# Reshaping a nanobody against an RNA recognition motif

Target, an RNA recognition motif: MQENNKLYVGNLPYTIDDDALANLFAGIEGVEVAEAKVIIDKFSGRSKGFGFVTVANDEMAQVAITAMNGKEVEGREIVVNIAKPMTNRDDRRPSGGGRQNYGRTYR

Starting nanobody, numbered sequentially along the chain: QVQLVESGGGLVQAGASLRLSCAASGSISEDYSNSMGWYRQAPGKQRELVAAIILKFGVTNYADSVKGRFTISRDRAKNMVYLQMNSLKPEDTAVYYCNFRRFKGGKITTSWGQGTQVTVSS

Folding the sequences together gives this model.
């Protein structure tokens, strides 16, 4: 059974890096942050305004969502929810031009 | 290195208020990766989070047991962090510790104060 312990964090201020993202979640009672990564435009080096936080288990993920989803950070209401499993969107190129997630939460 | 000194503890009756202060010395730059917080440790129990504030953002988090009663705040000019404790209960009796936490390159460094005793009599 796959654990739901990885969080998508969207609408981040562009000033947030990996360490700041970890810091946002580390102060929550009952949450243990294992990893935080902000997605960076490879060429410009600038944040894309979203990232991922991995916590120790799925119970901690729910605590983190409750504490942080919709919270105002530097004038922006951030979005926090369970990240979609990567195995359903693996390295197999969609042969029909698969585009299932482009118009969803990741936008 | 950051040095932390807590003050404001004492003996009070249930229902009273106290304000704890944490003075930080040394270089504390406000950036997105730094936070300060209050933890407490009652006899025979593990140290637990009470409240935290991310210095640059002003984002606060609280333990469920203190929500609505305790408020963490800062005075940037005085390099101080406070914990306002209202409606105190005997269960709040503990040594209260201030900390400073810094994330850098995925690593956490933490500095602790020596603690201040809060005792709430019934």
């Amino acid at each position: 059974m796959q654990e739901n312990n990885k969080l998508y964090v969207g609408n981040l201020p562009y000033t947030i890096d990996d360490d700041a993202l970890a810091n946002l979640f580390a102060g929550i009672e009952g949450v243990e942050v294992a990893e935080a990564k902000v997605i960076i435009d490879k060429f410009s080096g600038r944040s894309k305004g979203f990232g991922f936080v991995t916590v120790a288990n799925d119970e901690m993920a729910q605590v983190a969502i409750t504490a942080m989803n919709g919270k105002e950070v530097e004038g922006r209401e951030i979005v926090v929810n369970i990240a979609k499993p990567m195995t359903n969107r693996d390295d197999r190129r969609p042969s029909g031009g698969g585009r299932q997630n482009y118009g969803r939460t990741y936008r | 290195q950051v040095q932390l000194v807590e003050s404001g503890g004492g003996l009070v009756q249930a229902g009273a208020s106290l304000r704890l202060s944490c003075a930080a010395s040394g270089s504390i730059s406000e950036d997105y990766s730094n936070s300060m917080g209050w933890y407490r440790q009652a006899p025979g129990k593990q140290r637990e989070l009470v409240a935290a504030i991310i210095l640059k953002f002003g984002v606060t988090n609280y333990a469920d047991s203190v929500k609505g009663r305790f408020t963490i705040s800062r005075d940037r000019a005085k390099n101080m962090v406070y914990l306002q404790m209202n409606s105190l209960k005997p269960e709040d009796t503990a040594v209260y510790y201030c900390n400073f936490r810094r994330f850098k390159g995925g690593k956490i460094t933490t500095s602790w104060g020596q603690g201040t005793q809060v005792t709430v009599s019934s």

All structures and changes in binding described here were predicted by computer, and none was measured in the lab.

## 1. T60V and K104H

The first variant combined T60V in CDR2 with K104H in CDR3. T60 made a backbone hydrogen bond to target K71, while K104 only grazed target D19.

Predicted affinity hardly moved, and the starting design remained the current lead. V60 kept the hydrogen bond and H104 still brushed D19, suggesting that neither original side chain contributed much.

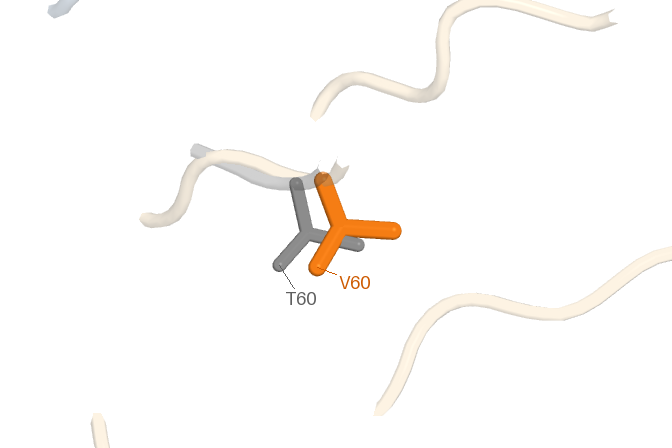
T60V is shown with the old side chain in gray and the new in orange; target residues, blue in other close-ups, are too distant to appear. Only one of the repeated predictions is pictured each time, with dashes for its possible hydrogen bonds; the text counts only contacts that most of the models share.

## 2. I54V

In CDR2, I54 rested against target N23 and L24. The substitution I54V shortened it by one carbon.

The modelled interaction got stronger, making this variant the current lead. V54 kept the contact with N23 but not L24. Nearby, binder F57 reached target A20 and binder V59 reached target L24, while binder Y32 lost target I16. The smaller side chain may have let the rest of CDR2 settle closer to the target helix.

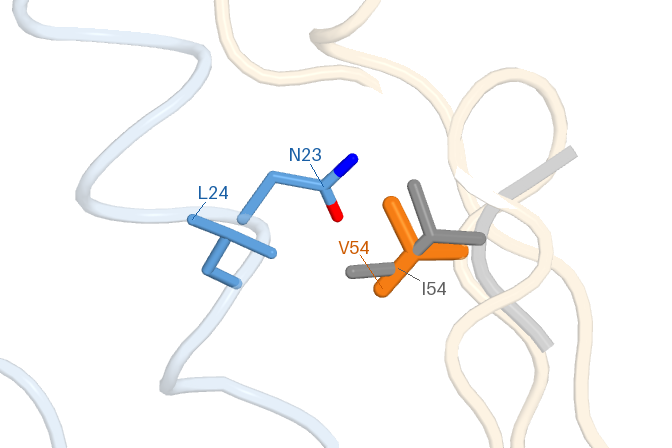
I54V is shown beside target N23 and L24.

## 3. S35V

S35 in CDR1, which formed a hydrogen bond with target N23, was changed to valine.

Predicted affinity fell, and the substitution was dropped. V35 only skimmed target N23 and G27. Binder S33 and F103 picked up backbone hydrogen bonds to N23, but binder Y32 lost its contacts with target T15, N23 and E74. Valine has no hydroxyl, and the rearrangement apparently did not repay the lost polar contacts.

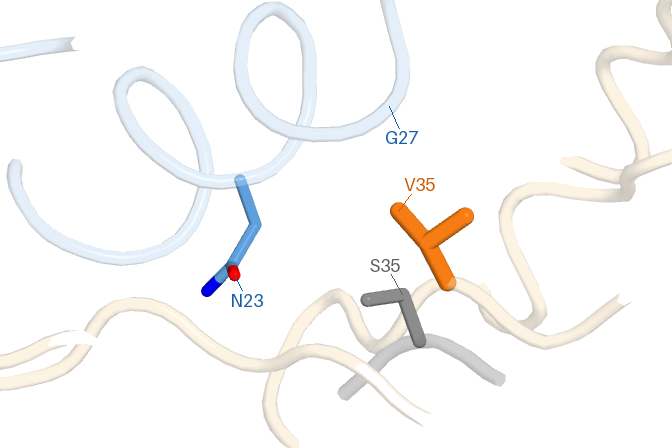
S35V is shown with target N23 and G27.

## 4. F57Y and F103Y

This variant added a hydroxyl to each of two binder rings. F57 in CDR2 lay against target I16, A20, L24, V73 and E74, and F103 in CDR3 against target D19, A22, N23 and A26.

The pair weakened the modelled interaction and was not kept. Y57 gained a hydrogen bond to target T15 but left A20 and L24. Y103 lost target D19, and binder V54 lost target N23. Poorer packing may have outweighed the new bond, although neither substitution could be blamed individually.

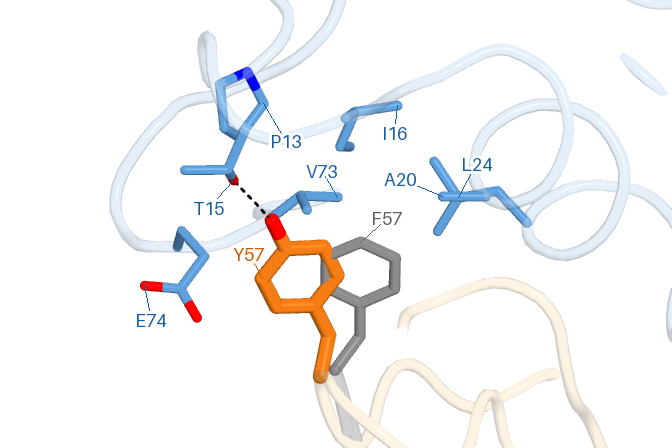
F57Y is shown among target residues including T15, I16, A20, L24, V73 and E74.

## 5. Y32I

Y32I replaced a CDR1 tyrosine that touched target T15, A20 and E74. It also formed hydrogen bonds to E74 through its side chain and to target N23 through its backbone.

Predicted affinity dropped, so Y32 stayed. I32 retained only the A20 contact and the backbone bond. Binder F57 also lost target A20 and L24, and binder N61 lost target G27. Isoleucine lacks tyrosine's reach and hydroxyl, which probably explains the loss of T15 and E74.

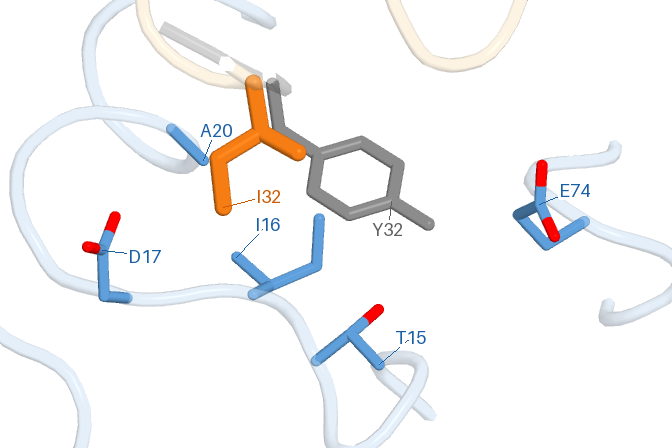
Y32I is shown near target T15, I16, D17, A20 and E74.

## 6. Y32A and G105P

Y32A removed the ring that met target T15, A20 and E74. It came with G105P in CDR3, where the glycine backbone formed a hydrogen bond to target D19.

The modelled interaction became far weaker, and the current lead stood. The variant could not be placed reliably on the target. Alanine gives up most of tyrosine's surface, while proline restricts the backbone and has no amide hydrogen to donate, so either could have contributed.

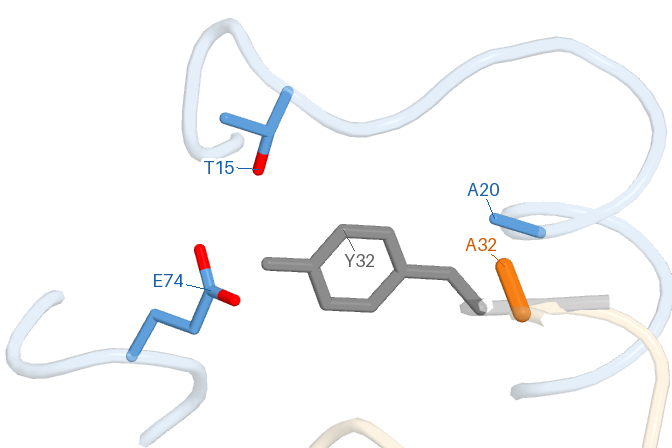
Y32A is shown with target T15, A20 and E74.

## 7. G105V

G105V alone put a branched side chain on the CDR3 residue whose backbone bonded to target D19.

Predicted affinity declined, and glycine was retained. The modelled complex was too uncertain to assign contacts. This part of the loop may need glycine's conformational freedom, or may have no room for a side chain.

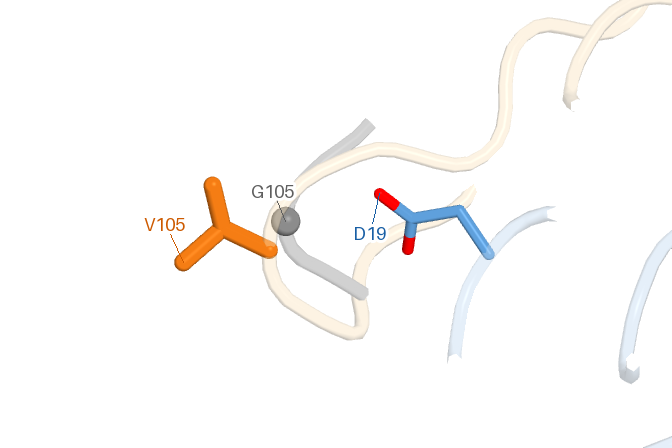
G105V is shown next to target D19.

## 8. F103L

F103L exchanged the CDR3 ring lying on target D19, A22, N23 and A26 for a smaller aliphatic group.

A large fall in predicted affinity ruled the variant out, and no dependable binding geometry emerged. Leucine is also hydrophobic, so side-chain shape seemed to matter here, at least in this version of the binder.

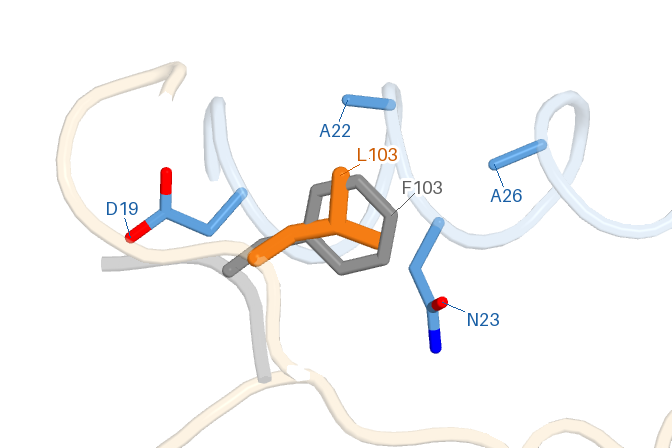
F103L is shown against target D19, A22, N23 and A26.

## 9. S33L

In CDR1, S33 sat against target D19. S33L made this small polar residue larger and nonpolar.

The modelled interaction weakened sharply, and the substitution was discarded. With no trustworthy placement, the new contacts were unknown. Leucine plausibly crowded the target helix and made a poor neighbour for its charged D19.

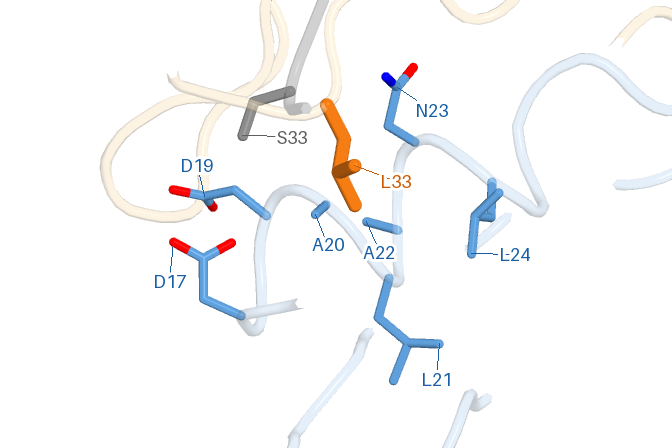
S33L is shown with the variant overlaid on the earlier design's pose, beside target D17 and D19 through L24.

## 10. Y32W and G105L

Two binder residues grew together: Y32, which contacted target T15, A20, N23 and E74, and G105, whose backbone bonded to target D19.

Predicted affinity went down, leaving the current lead in place. How the variant sat on the target was unresolved. The result fitted a preference for glycine at 105, but the effect of tryptophan could not be separated out.

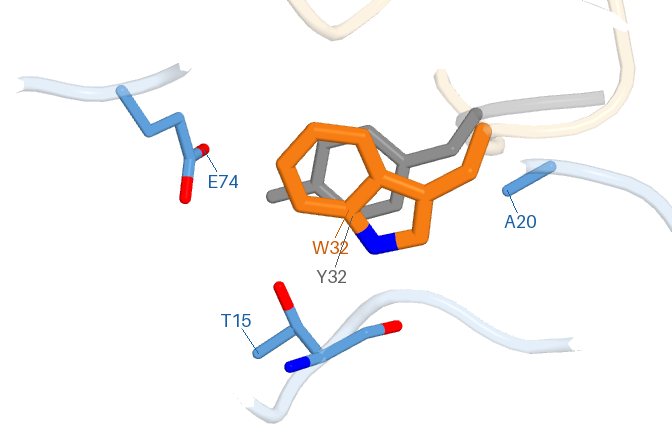
Y32W is shown alongside target T15, A20 and E74.

## 11. V59F

V59F introduced a ring in CDR2, where valine nestled against target L24 and K71.

This gave a weaker modelled interaction, and V59 was kept. The prediction offered no reliable contacts, though phenylalanine may have been too large for the space that valine filled.

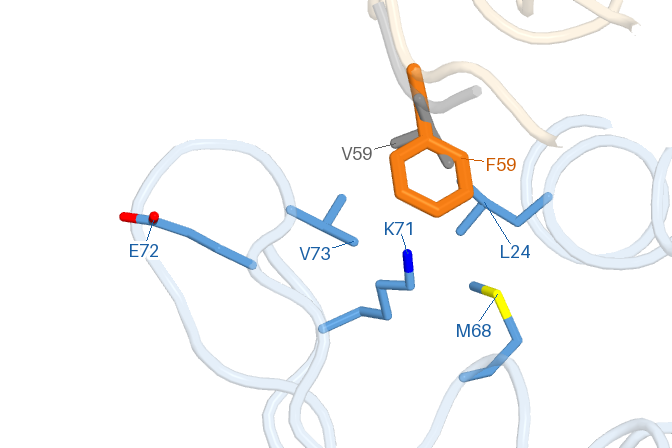
V59F is shown with target L24, M68, K71, E72 and V73.

## 12. F57H

F57H placed a smaller, more polar ring at the CDR2 position that covered target I16, A20, L24, V73 and E74.

Predicted affinity decreased, and the variant was set aside. H57 touched only E74, although binder Y32 regained target I16. Histidine probably matched this largely hydrophobic patch poorly in both size and polarity.

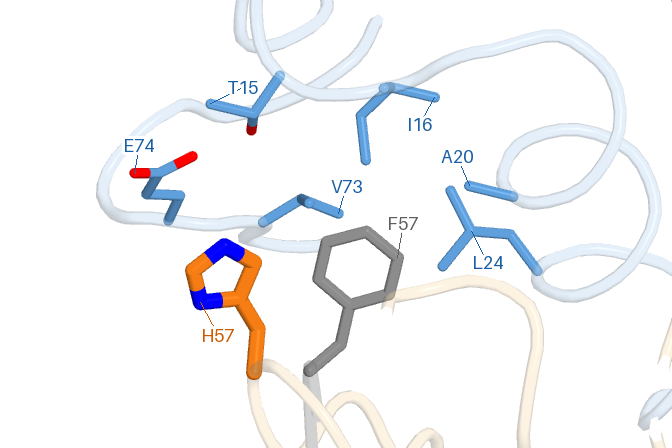
F57H is shown among target T15, I16, A20, L24, V73 and E74.

## 13. N34F and F57Y

N34F in CDR1 was paired with F57Y in CDR2. N34 made a backbone hydrogen bond to target N23, and F57 occupied the patch formed by target I16, A20, L24, V73 and E74.

Predicted affinity rose, and both substitutions joined I54V in the current lead. Y57 held the whole patch, unlike in variant 4, while F34 only brushed N23. Binder V59 gained target M68, and binder F103 gained target V33 and a backbone hydrogen bond to N23. Binder Y32 lost its contact with target T15 and its hydrogen bonds to N23 and E74.

Since F34 made so little contact, the benefit may have come from a shift in how the loops sat. This comparison could not divide the credit between the substitutions.

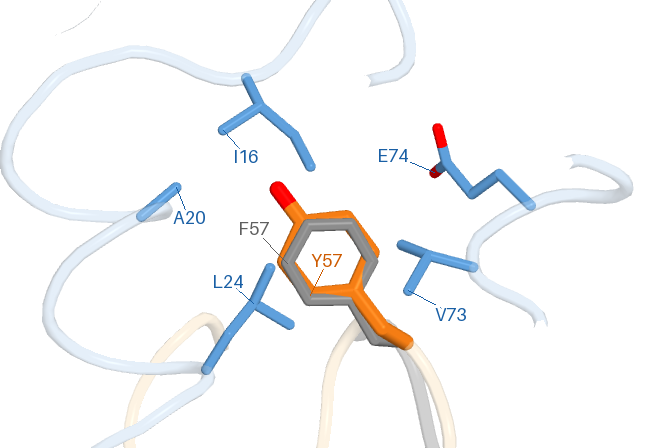
F57Y is shown with target I16, A20, L24, V73 and E74.

## 14. F103I

Binder F103 now lay against target A22, V33 and A34, with its backbone bonded to target N23. F103I replaced the ring with a branched chain.

The modelled interaction was essentially unchanged, so the current lead stayed. I103 kept the backbone bond and touched target A22 and A26, which may have offset the loss of V33 and A34. Leucine had fared much worse, but in an earlier lead, so either shape or surroundings could explain the difference.

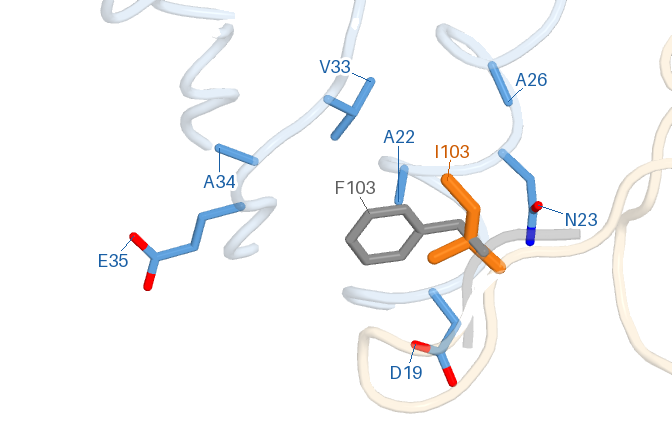
F103I is shown near target residues including A22, N23, A26, V33 and A34.

## 15. F103Y

F103Y added a hydroxyl to the same CDR3 ring, which touched target A22, V33 and A34.

Predicted affinity rose steeply, and this variant became the current lead. Y103 lay against target A22, N23, A26 and V33, kept its backbone bond to N23, and formed a new hydrogen bond to the backbone of V33. Binder V54 and N61 regained target N23 and G27 respectively, while binder K104 lost target D19.

The ring was probably already positioned for its hydroxyl to reach target V33. Variant 4 carried the same tyrosines at 57 and 103 without making that bond, and differed only in lacking N34F. F34 therefore mattered in this combination, perhaps by repositioning CDR3.

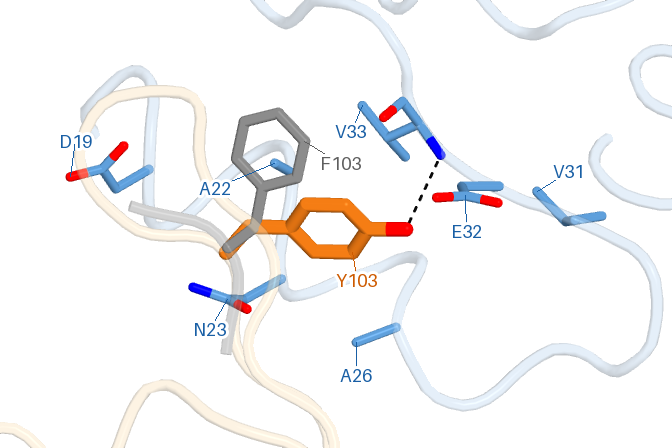
F103Y is shown with target residues including A22, N23, A26, V31 and V33.

## 16. G58A

G58A added a methyl group to a CDR2 residue that had no consistent contact with the target.

Predicted affinity held level, and the substitution was not adopted. A58 made no lasting contact either, suggesting that the methyl lay outside the interface.

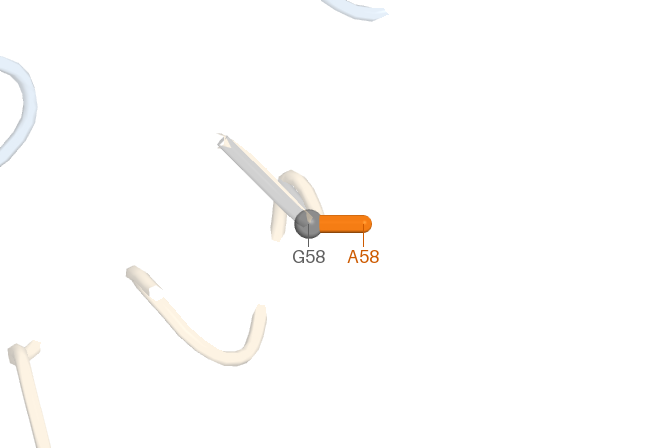
G58A is shown with no target residue near enough to be drawn.

## The resulting design

The best design was variant 15, carrying N34F, I54V, F57Y and F103Y. Its modelled interaction was far stronger than that of the starting nanobody, and its interface was predicted with confidence.

Final sequence: QVQLVESGGGLVQAGASLRLSCAASGSISEDYSFSMGWYRQAPGKQRELVAAIVLKYGVTNYADSVKGRFTISRDRAKNMVYLQMNSLKPEDTAVYYCNFRRYKGGKITTSWGQGTQVTVSS

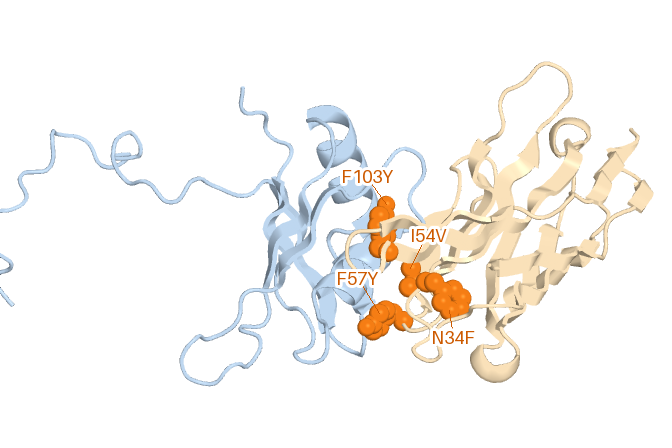
The whole final complex is shown with the target in pale blue, the binder in pale orange and the side chains that differ from the start as orange spheres.

## What this target wants from a binder

The predictions favored two aromatic anchors around the target helix that bears N23. At binder position 57, phenylalanine or tyrosine covered target I16, A20, L24, V73 and E74. At binder position 103, tyrosine did best, bonding to the backbone of target V33 when binder F34 was also present.

Around these anchors, the models preferred compact side chains. In the final design, binder V54 met target N23 and L24, and binder V59 met target M68. Binder S33 formed hydrogen bonds to target N23, and binder S35 rested on target A26. The backbones of binder L49, T60 and G105 bonded to target E29, K71 and D19 respectively, while binder R101, which was never varied, bonded to the backbone of target A26 and V31.

The predictions argued against leucine at binder positions 33 and 103, valine at 35, histidine at 57, phenylalanine at 59 and the replacements tried for G105. Every variant that replaced Y32 also had lower predicted affinity, although that residue was not among the final contacts. These preferences came from earlier leads and may depend on context, so a substitution that disappoints once can be worth retesting after another part of the interface has changed.